# Changing a helical minibinder against ribosomal protein uS8

Our target was uS8, a protein of the small ribosomal subunit, from the Microgenomates group. The site was a face of its strands, with neighboring loops, where nonpolar side chains lay among charged ones.

Target sequence: MIHQASDLPIRLKNGYLAKKPMIVVAHSKGTVSILELLKENRYISEFEIVEENNKKAITVTLLYTDKKPAITNVKIISKPGRRIYNPVKKLQPVLGGMGMALISTPQGIVTDTKAREVGIGGEVLFYIW

We began with a 63-residue minibinder that laid two helices against this face.

Starting design: GQDEDEDEDEAIIRLMMRIAKKYIRYLIKKIRENPDENDEEILKMIREMLKNLREELEEFFGQ

Predicted structure:
């Protein structure tokens, strides 16, 4: 079982396409950081860490409003072997501000909005809308 | 303790049970939010949730 930051957005997209109420993903600090941002921005309803002894998993409750999924699509930007770094002045709004980018910076994973407010650039992980 | 492989399997099974508990809790909440649904619609909700749980456990635990 192999899970990476790029795996989480695909799992979310597929879960929403299948109209699943919940999905299960692997636990990592990066995954938790991303899920916190997704919850704060209403791309998921909630998530919970489930632990037994040294084994952890995360249940993610997907968010539907009037049967419409909170995530329509994702676009993976940084991949193994091809990393995309953008300074803050190259960051553009996703779909005219209708979406969000997840950016890995030295200060942690942040949204494109937060990166602009602080004036830091970083590695663009993926977009969601 | 006993065989480490058995302790590992027991931990995996208990993790599966904790995950299943989250799914069942969500199902109960959804049934309570739809008190006017007839029995056939409630059975459909149960079947779809159990199918979702089975698929996620199989995908996550590699079955």
């Amino acid at each position: 079982m192999i899970h990476q930051a790029s795996d989480l957005p695909i799992r979310l997209k597929n879960g929403y396409l299948a109209k699943k109420p919940m999905i299960v993903v692997a636990h990592s600090k990066g995954t938790v950081s991303i899920l916190e941002l997704l919850k704060e921005n209403r791309y998921i309803s909630e998530f919970e860490i489930v632990e037994e002894n040294n084994k952890k998993a995360i249940t993610v409750t997907l968010l539907y409003t009037d049967k419409k999924p909170a995530i329509t699509n994702v676009k993976i930007i940084s991949k193994p072997g091809r990393r995309i770094y953008n300074p803050v002045k190259k960051l553009q709004p996703v779909l005219g501000g209708m979406g969000m980018a997840l950016i890995s910076t030295p200060q942690g994973i942040v949204t494109d909005t937060k990166a602009r407010e602080v004036g830091i650039g970083g590695e663009v992980l993926f977009y969601i809308w | 303790g006993q065989d480490e492989d058995e302790d590992e399997d027991e931990a995996i099974i208990r993790l599966m049970m904790r995950i299943a508990k989250k799914y069942i809790r969500y199902l109960i909440k959804k049934i309570r939010e739809n008190p006017d649904e007839n029995d056939e619609e409630i059975l459909k909700m149960i079947r779809e949730m159990l199918k979702n749980l089975r698929e996620e456990l199989e995908e996550f635990f590699g079955q």

Every structure and outcome here was computed, and none was confirmed by experiment. Each mutant was made from the best design so far, the current lead, and compared with it. Changed residues always belong to the binder, and the residues they touch belong to the target.

## Y26->V, N52->M, E56->F

Binder Y26 rested on target P21, M22 and T61, and N52 hydrogen-bonded to the M22 backbone. E56 bonded to the V24 backbone and formed salt bridges with R11 and K20. The mutant ranked far worse. The binder shifted, and M52 and F56 both settled against target V24. Neither side chain can make the old backbone bonds, which probably helped fix the pose.

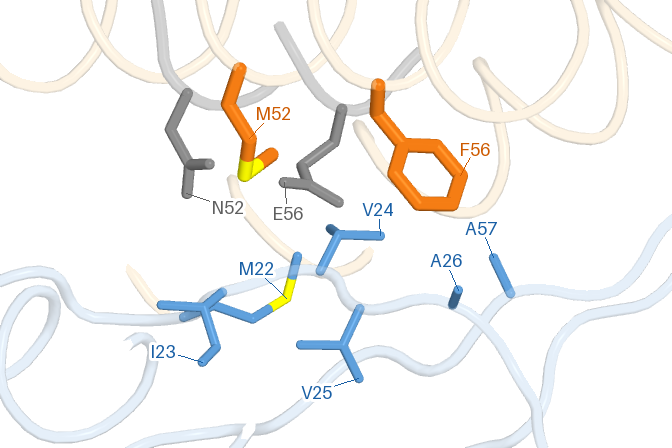
E56->F and N52->M near target M22, I23 and V24, with the old binder laid onto the new pose; old side chains are gray, new ones orange and target residues blue. The close-ups each come from a single predicted structure, whose polar contacts are dashed; the discussion ignores those that don't recur across predictions.

## I12->Y, E56->Y, F60->L

Binder I12 leaned on target K55, E56 made its polar links, and F60 covered V24, V25, A26 and A57. This was a much poorer predicted binder. It had no reliable placement, so contacts could not show which change mattered.

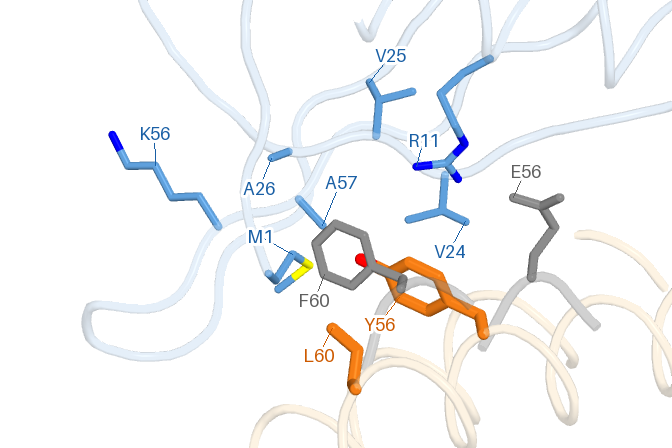
E56->Y and F60->L near target R11, V24 and A57, laid onto the earlier pose.

## R14->Q, I19->V, F60->A

Binder R14 lay against target E52, I19 against V24 and T59, and F60 on its nonpolar patch. The mutant was predicted to bind far worse. Q14 kept its contact, but V19 reached only T59 and A60 only V24. The smaller side chains likely left too little nonpolar surface buried.

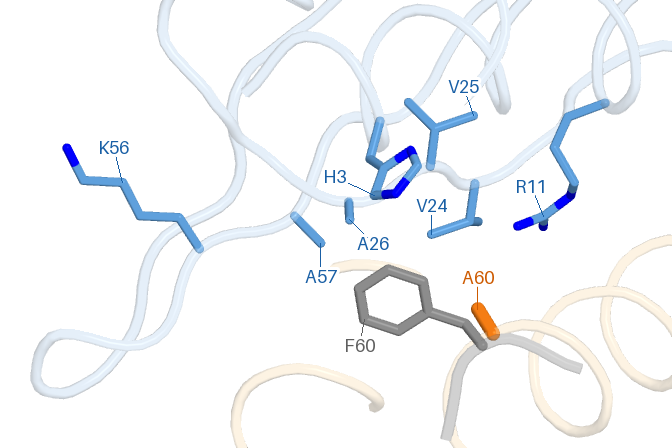
F60->A near target V24, V25, A26 and A57.

## E8->Y, Y23->W, E55->I

Binder E8 paired with target K55, and E55 grazed K20. Y23 touched M22 and V24 and hydrogen-bonded to the M22 backbone. Together the changes were computed to be strongly unfavorable. Y8 kept contact without the salt bridge, while W23 lay on target M22 and I23 without the backbone bond. Tryptophan may have been too bulky for this spot.

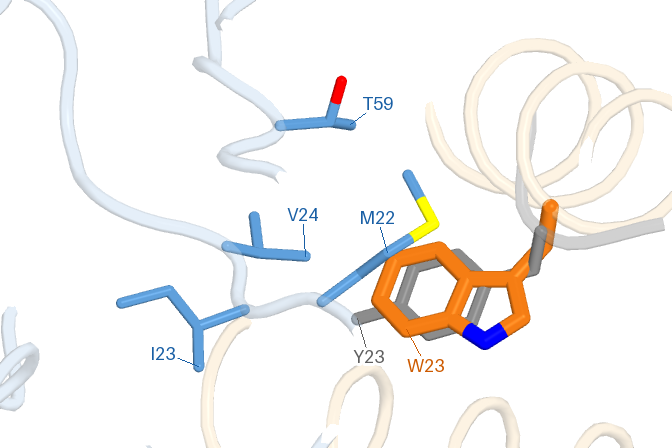
Y23->W near target M22, I23 and V24.

## I19->T, Y26->W, M49->A

Binder I19 touched target V24 and T59, while Y26 and M49 both met P21. The mutant ranked far below the current lead. No dependable pose emerged, though thinning two nonpolar side chains while enlarging a ring may have spoiled the fit.

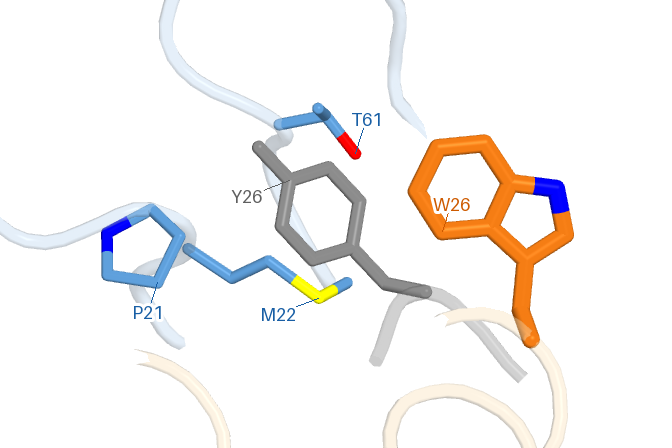
Y26->W near target P21, M22 and T61, laid onto the earlier pose.

## R14->E, R25->M, E56->P

Binder R14 touched target E52, R25 had no consistent partner, and E56 linked R11, K20 and V24. Predicted binding was much worse, and the placement was uncertain. Proline could have disrupted the second helix, and E14 could have repelled target E52.

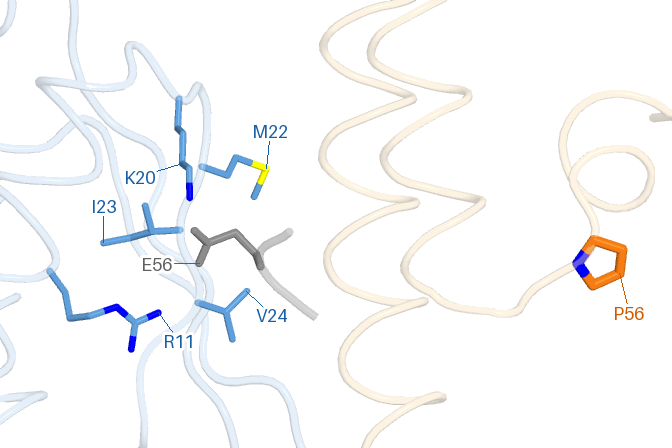
E56->P near target R11, K20 and V24, laid onto the earlier pose.

## E8->A, L15->V, Y23->K

Binder E8 paired with target K55, L15 nestled among V50, E51, E52 and K55, and Y23 bonded to the M22 backbone. The result was a far poorer predicted binder. The pose moved, V15 reached only target V50, and K23 gained polar links to E46 and T61. Those links apparently could not make up for the lost packing.

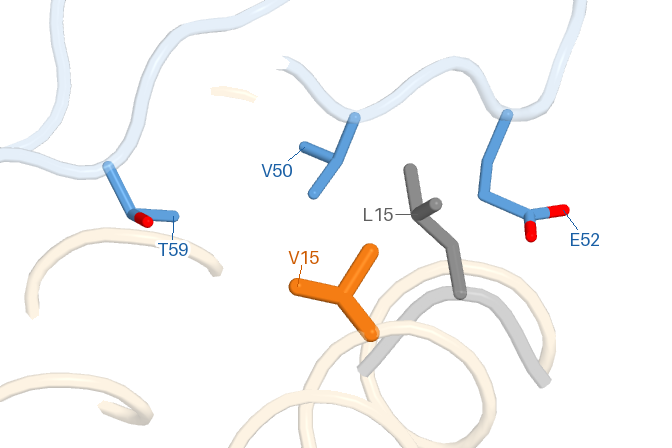
L15->V near target V50 and E52, with the old binder laid onto the new pose.

## A11->H, I19->M, F60->Y

Binder A11 brushed target E52 and N53, while I19 and F60 shared V24. This combination ranked far worse. The complex was too uncertain for its contacts to explain why.

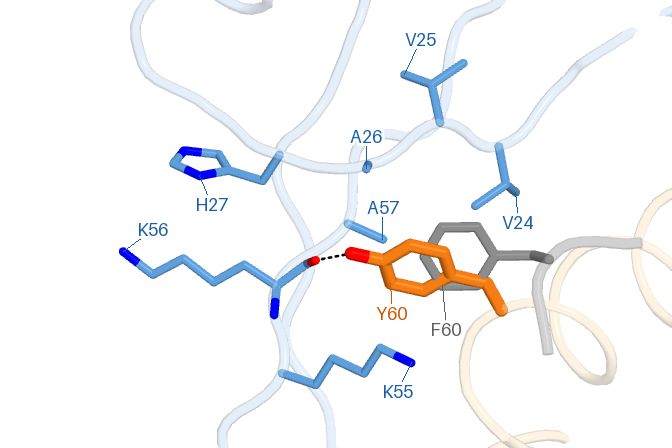
F60->Y near target V24, V25, A26 and A57.

## L15->F, K22->M, F60->T

Binder L15 sat by target V50, K22 formed a salt bridge with E48, and F60 covered V24 and its neighbors. The changes were computed to be highly unfavorable. F15 spread to target K56 and A57, but M22 of the binder touched only T59, and T60 left the patch for a backbone bond with target M1. Losing the ring and the charge probably outweighed any gain.

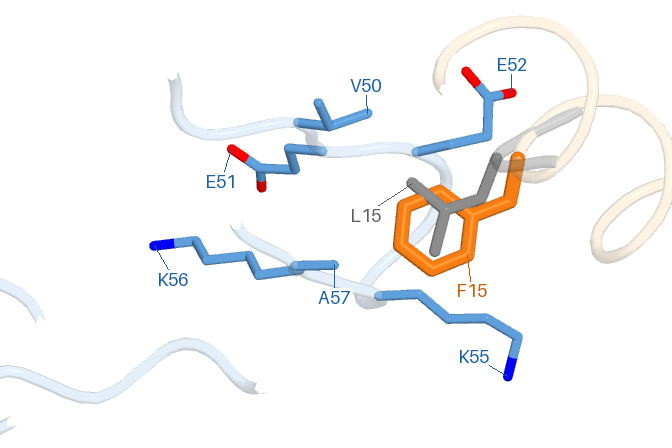
L15->F near target V50, E52, K55 and A57.

## E8->A, R18->L, E59->Q

Binder E8 and E59 formed salt bridges with target K55 and R11. R18 touched V50 and bonded to the E51 backbone. The mutant ranked about the same, and the starting design remained the current lead. All these polar links disappeared, though L18 still touched target V50 and Q59 still touched R11. The links were probably dispensable, perhaps because water competes well for exposed charges.

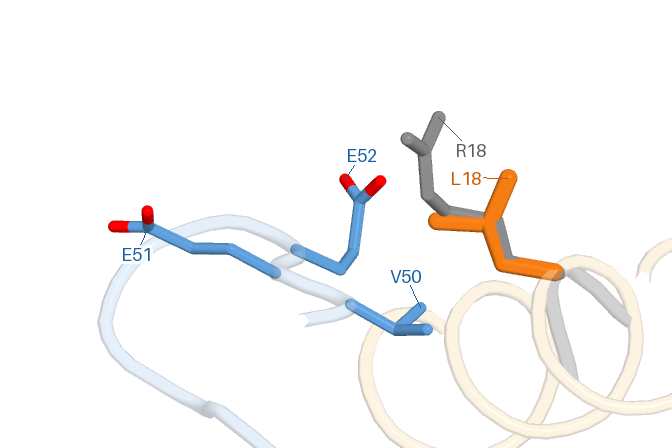
R18->L near target V50, E51 and E52.

## A11->T, Y26->V, K29->R

Binder A11 only skimmed target E52 and N53, Y26 rested on P21, M22 and T61, and K29 had no regular partner. This mutant was predicted to bind better and became the current lead, carrying all three changes forward.

T11 packed against target E52 and K55 and hydrogen-bonded to N53, while V26 touched only M22. Binder R29 and K22 both gained salt bridges to target E46, and binder R25 now paired with E48. The gain plausibly came from these polar links, although no change was isolated. Y26->V had also been in the first mutant, so a change cannot be judged apart from its companions.

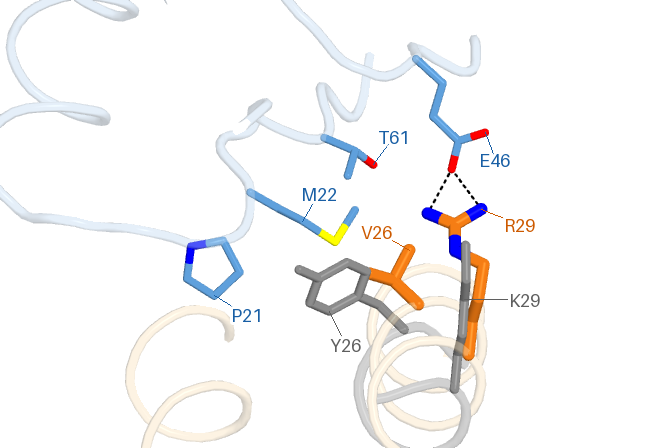
Y26->V and K29->R near target P21, M22, E46 and T61.

## N52->K, E56->Q, E59->D

Binder N52 and E56 bonded to the target backbone at M22 and V24, and E59 paired with R11. Against the new lead, the mutant ranked far worse. Q56 bonded to both backbone sites and D59 kept its salt bridge, but K52 scarcely reached the target and binder Y23 lost its backbone bond. Putting a lysine beside target K20 may have been costly.

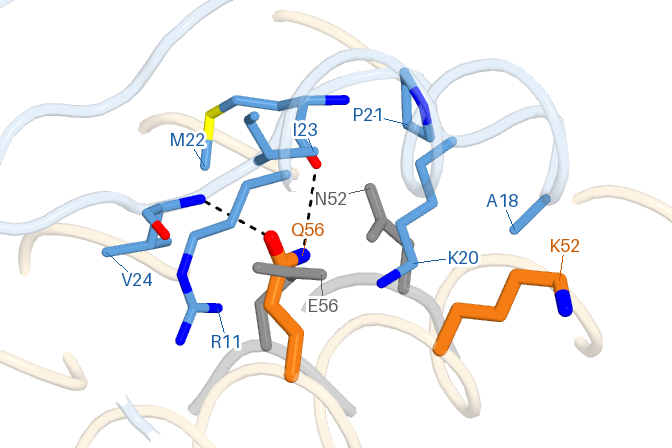
E56->Q and N52->K near target K20, M22 and V24.

## I12->Q, R25->F, E56->M

Binder I12 touched target K55, R25 paired with E48, and E56 bonded to the V24 backbone. Here we got a much poorer predicted binder. Q12 and F25 made little or no contact, and M56 lay on target I23 and V24 without polar links. Packing alone seemed insufficient at position 56, though the other losses may have contributed.

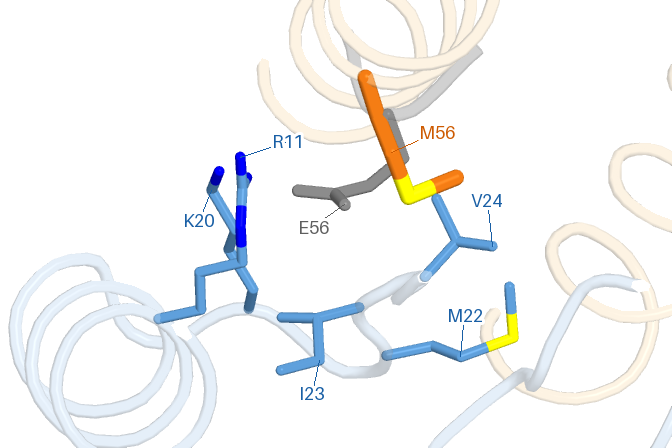
E56->M near target K20, I23 and V24.

## Q2->D, T11->I, F60->H

Binder Q2 had no lasting contact, T11 bonded to target N53, and F60 covered its patch. The mutant was predicted to bind much worse. I11 kept packing but lost the hydrogen bond, H60 missed target V25, and binder N52 lost its backbone bond. A smaller, more polar ring probably suited the patch less well.

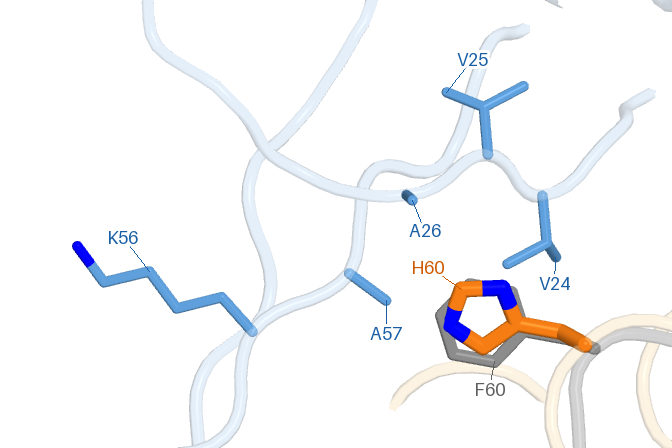
F60->H near target V24, V25, A26 and A57.

## L15->I, E56->K, F60->Y

Binder L15 sat between target V50 and K55, E56 paired with R11 and K20, and F60 lay over V24. The set was computed to be strongly unfavorable, with no trustworthy pose. Repulsion between binder K56 and the target's R11 and K20 was one possible cause.

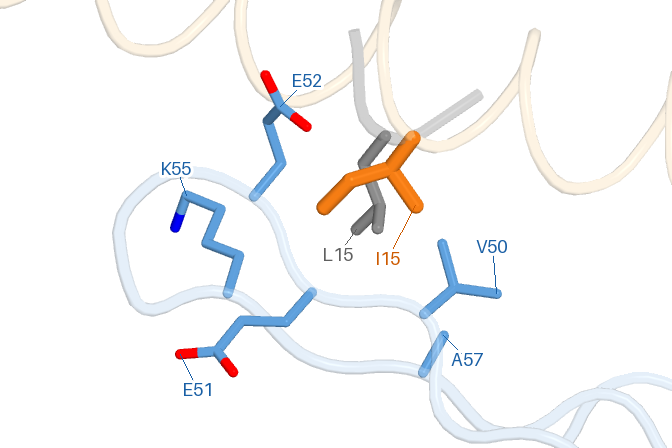
L15->I near target V50, E51, E52 and K55.

## T11->K, L15->F, E55->Y

Binder T11 bonded to target N53, L15 packed beside V50, and E55 grazed K20. The mutant ranked far worse. K11 hardly touched the target, and Y55 found no steady partner. F15 again reached target K56 and A57, but binder I12 and I19 lost contacts, suggesting that the ring displaced its neighbors.

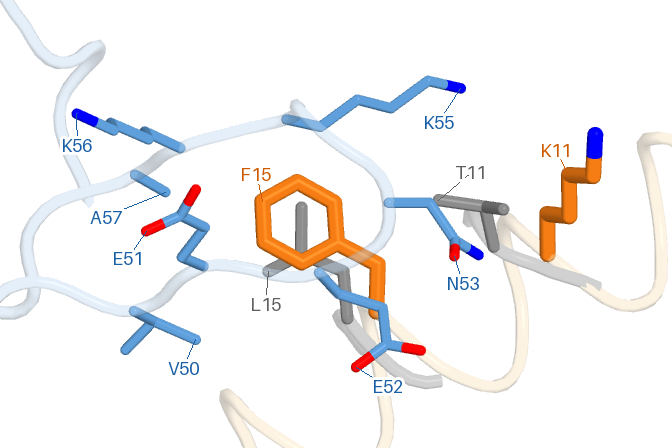
L15->F and T11->K near target V50, E52, N53 and K55.

## R14->L, E55->K, E56->I

Binder R14 touched target E52, E55 brushed K20, and E56 bonded to the V24 backbone. Predicted binding fell far below the current lead's. L14 kept its contact, I56 merely rested on target V24, and binder Y23 lost its backbone bond. Again, the likely problem was a strand edge left without polar partners.

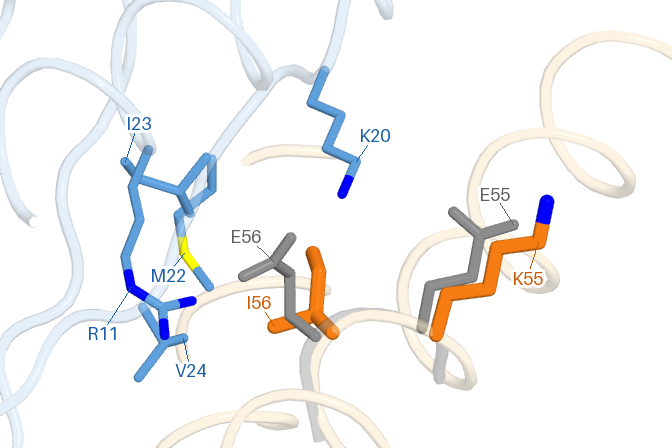
E56->I and E55->K near target R11, K20 and V24.

## G1->S, Y23->H, E56->N

Binder G1 had no steady contact. Y23 bonded to the target's M22 backbone, and E56 to the V24 backbone, R11 and K20. This was a better predicted binder, and it became the current lead with all three changes.

S1 stayed free and H23 simply packed on target M22. N56 gave up the salt bridges but bonded to the M22 backbone while touching I23 and V24. Its short amide may have replaced the tyrosine's bond, although the changes were not separated. The old salt bridges were evidently not essential in this combination.

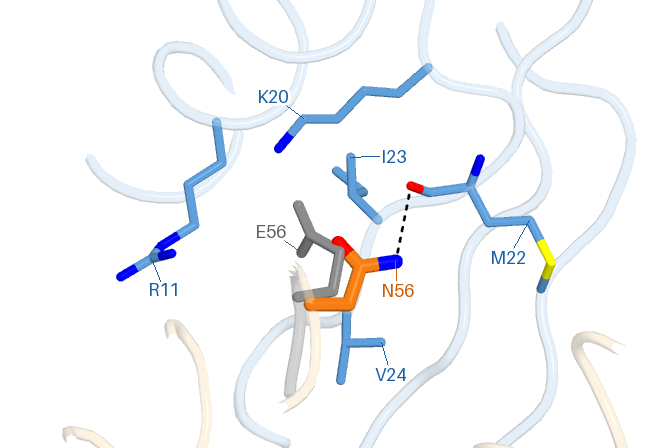
E56->N near target M22, I23 and V24.

## L15->I, I19->V, F60->W

Binder L15 packed by target V50, I19 on V24 and T59, and F60 on its patch. The mutant ranked far worse and could not be placed with confidence. All three stayed nonpolar, so shape probably mattered as well.

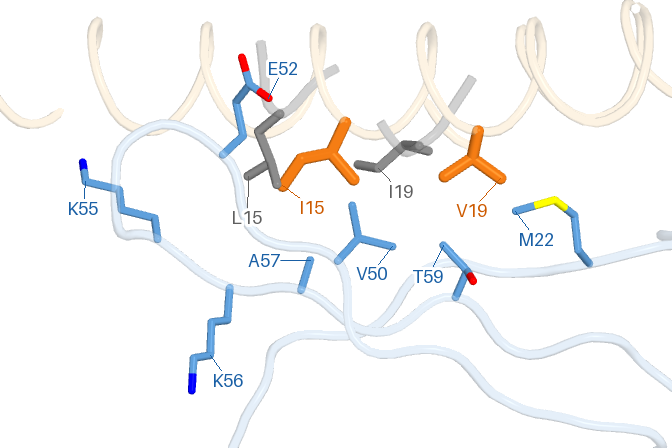
L15->I and I19->V near target V50, K55 and T59.

## What this target wants

The best design overall carried G1->S, A11->T, Y23->H, Y26->V, K29->R and E56->N. It ranked better than the start, with a confidently predicted interface.

Final design: SQDEDEDEDETIIRLMMRIAKKHIRVLIRKIRENPDENDEEILKMIREMLKNLRENLEEFFGQ

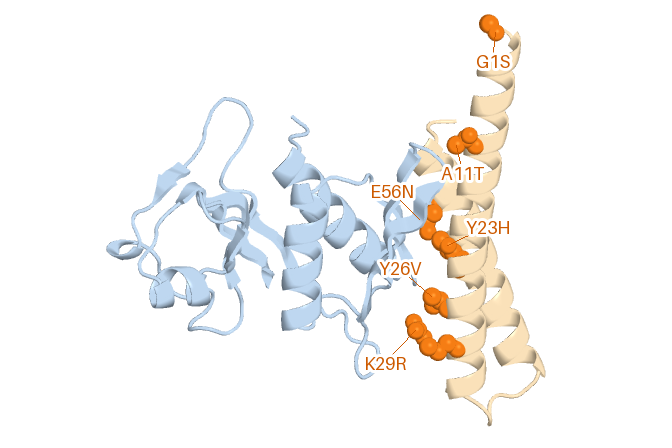
The final complex, with the target pale blue, the binder pale orange and side chains that differ from the start as orange spheres.

The predictions favor keeping binder L15 by target V50, I19 on V24 and T59, and F60 over V24, V25, A26 and A57. Every mutant that altered one of these ranked far worse, though always alongside other changes.

Along the target's M22 to V24 strand, they favor small polar side chains that bond to the backbone, as binder N52 and N56 did, with H23, V26 and M49 packing on target M22. They also favor binder K22, R25 and R29 facing target E46 and E48, and a small hydrogen-bonding residue, T11, by target N53. The polar links of binder E8, R18 and E59 appeared to matter less.

The predictions argue against nonpolar residues, proline or lysine at binder position 56, against resizing the nonpolar anchors, and against trading a close fit for extra contacts.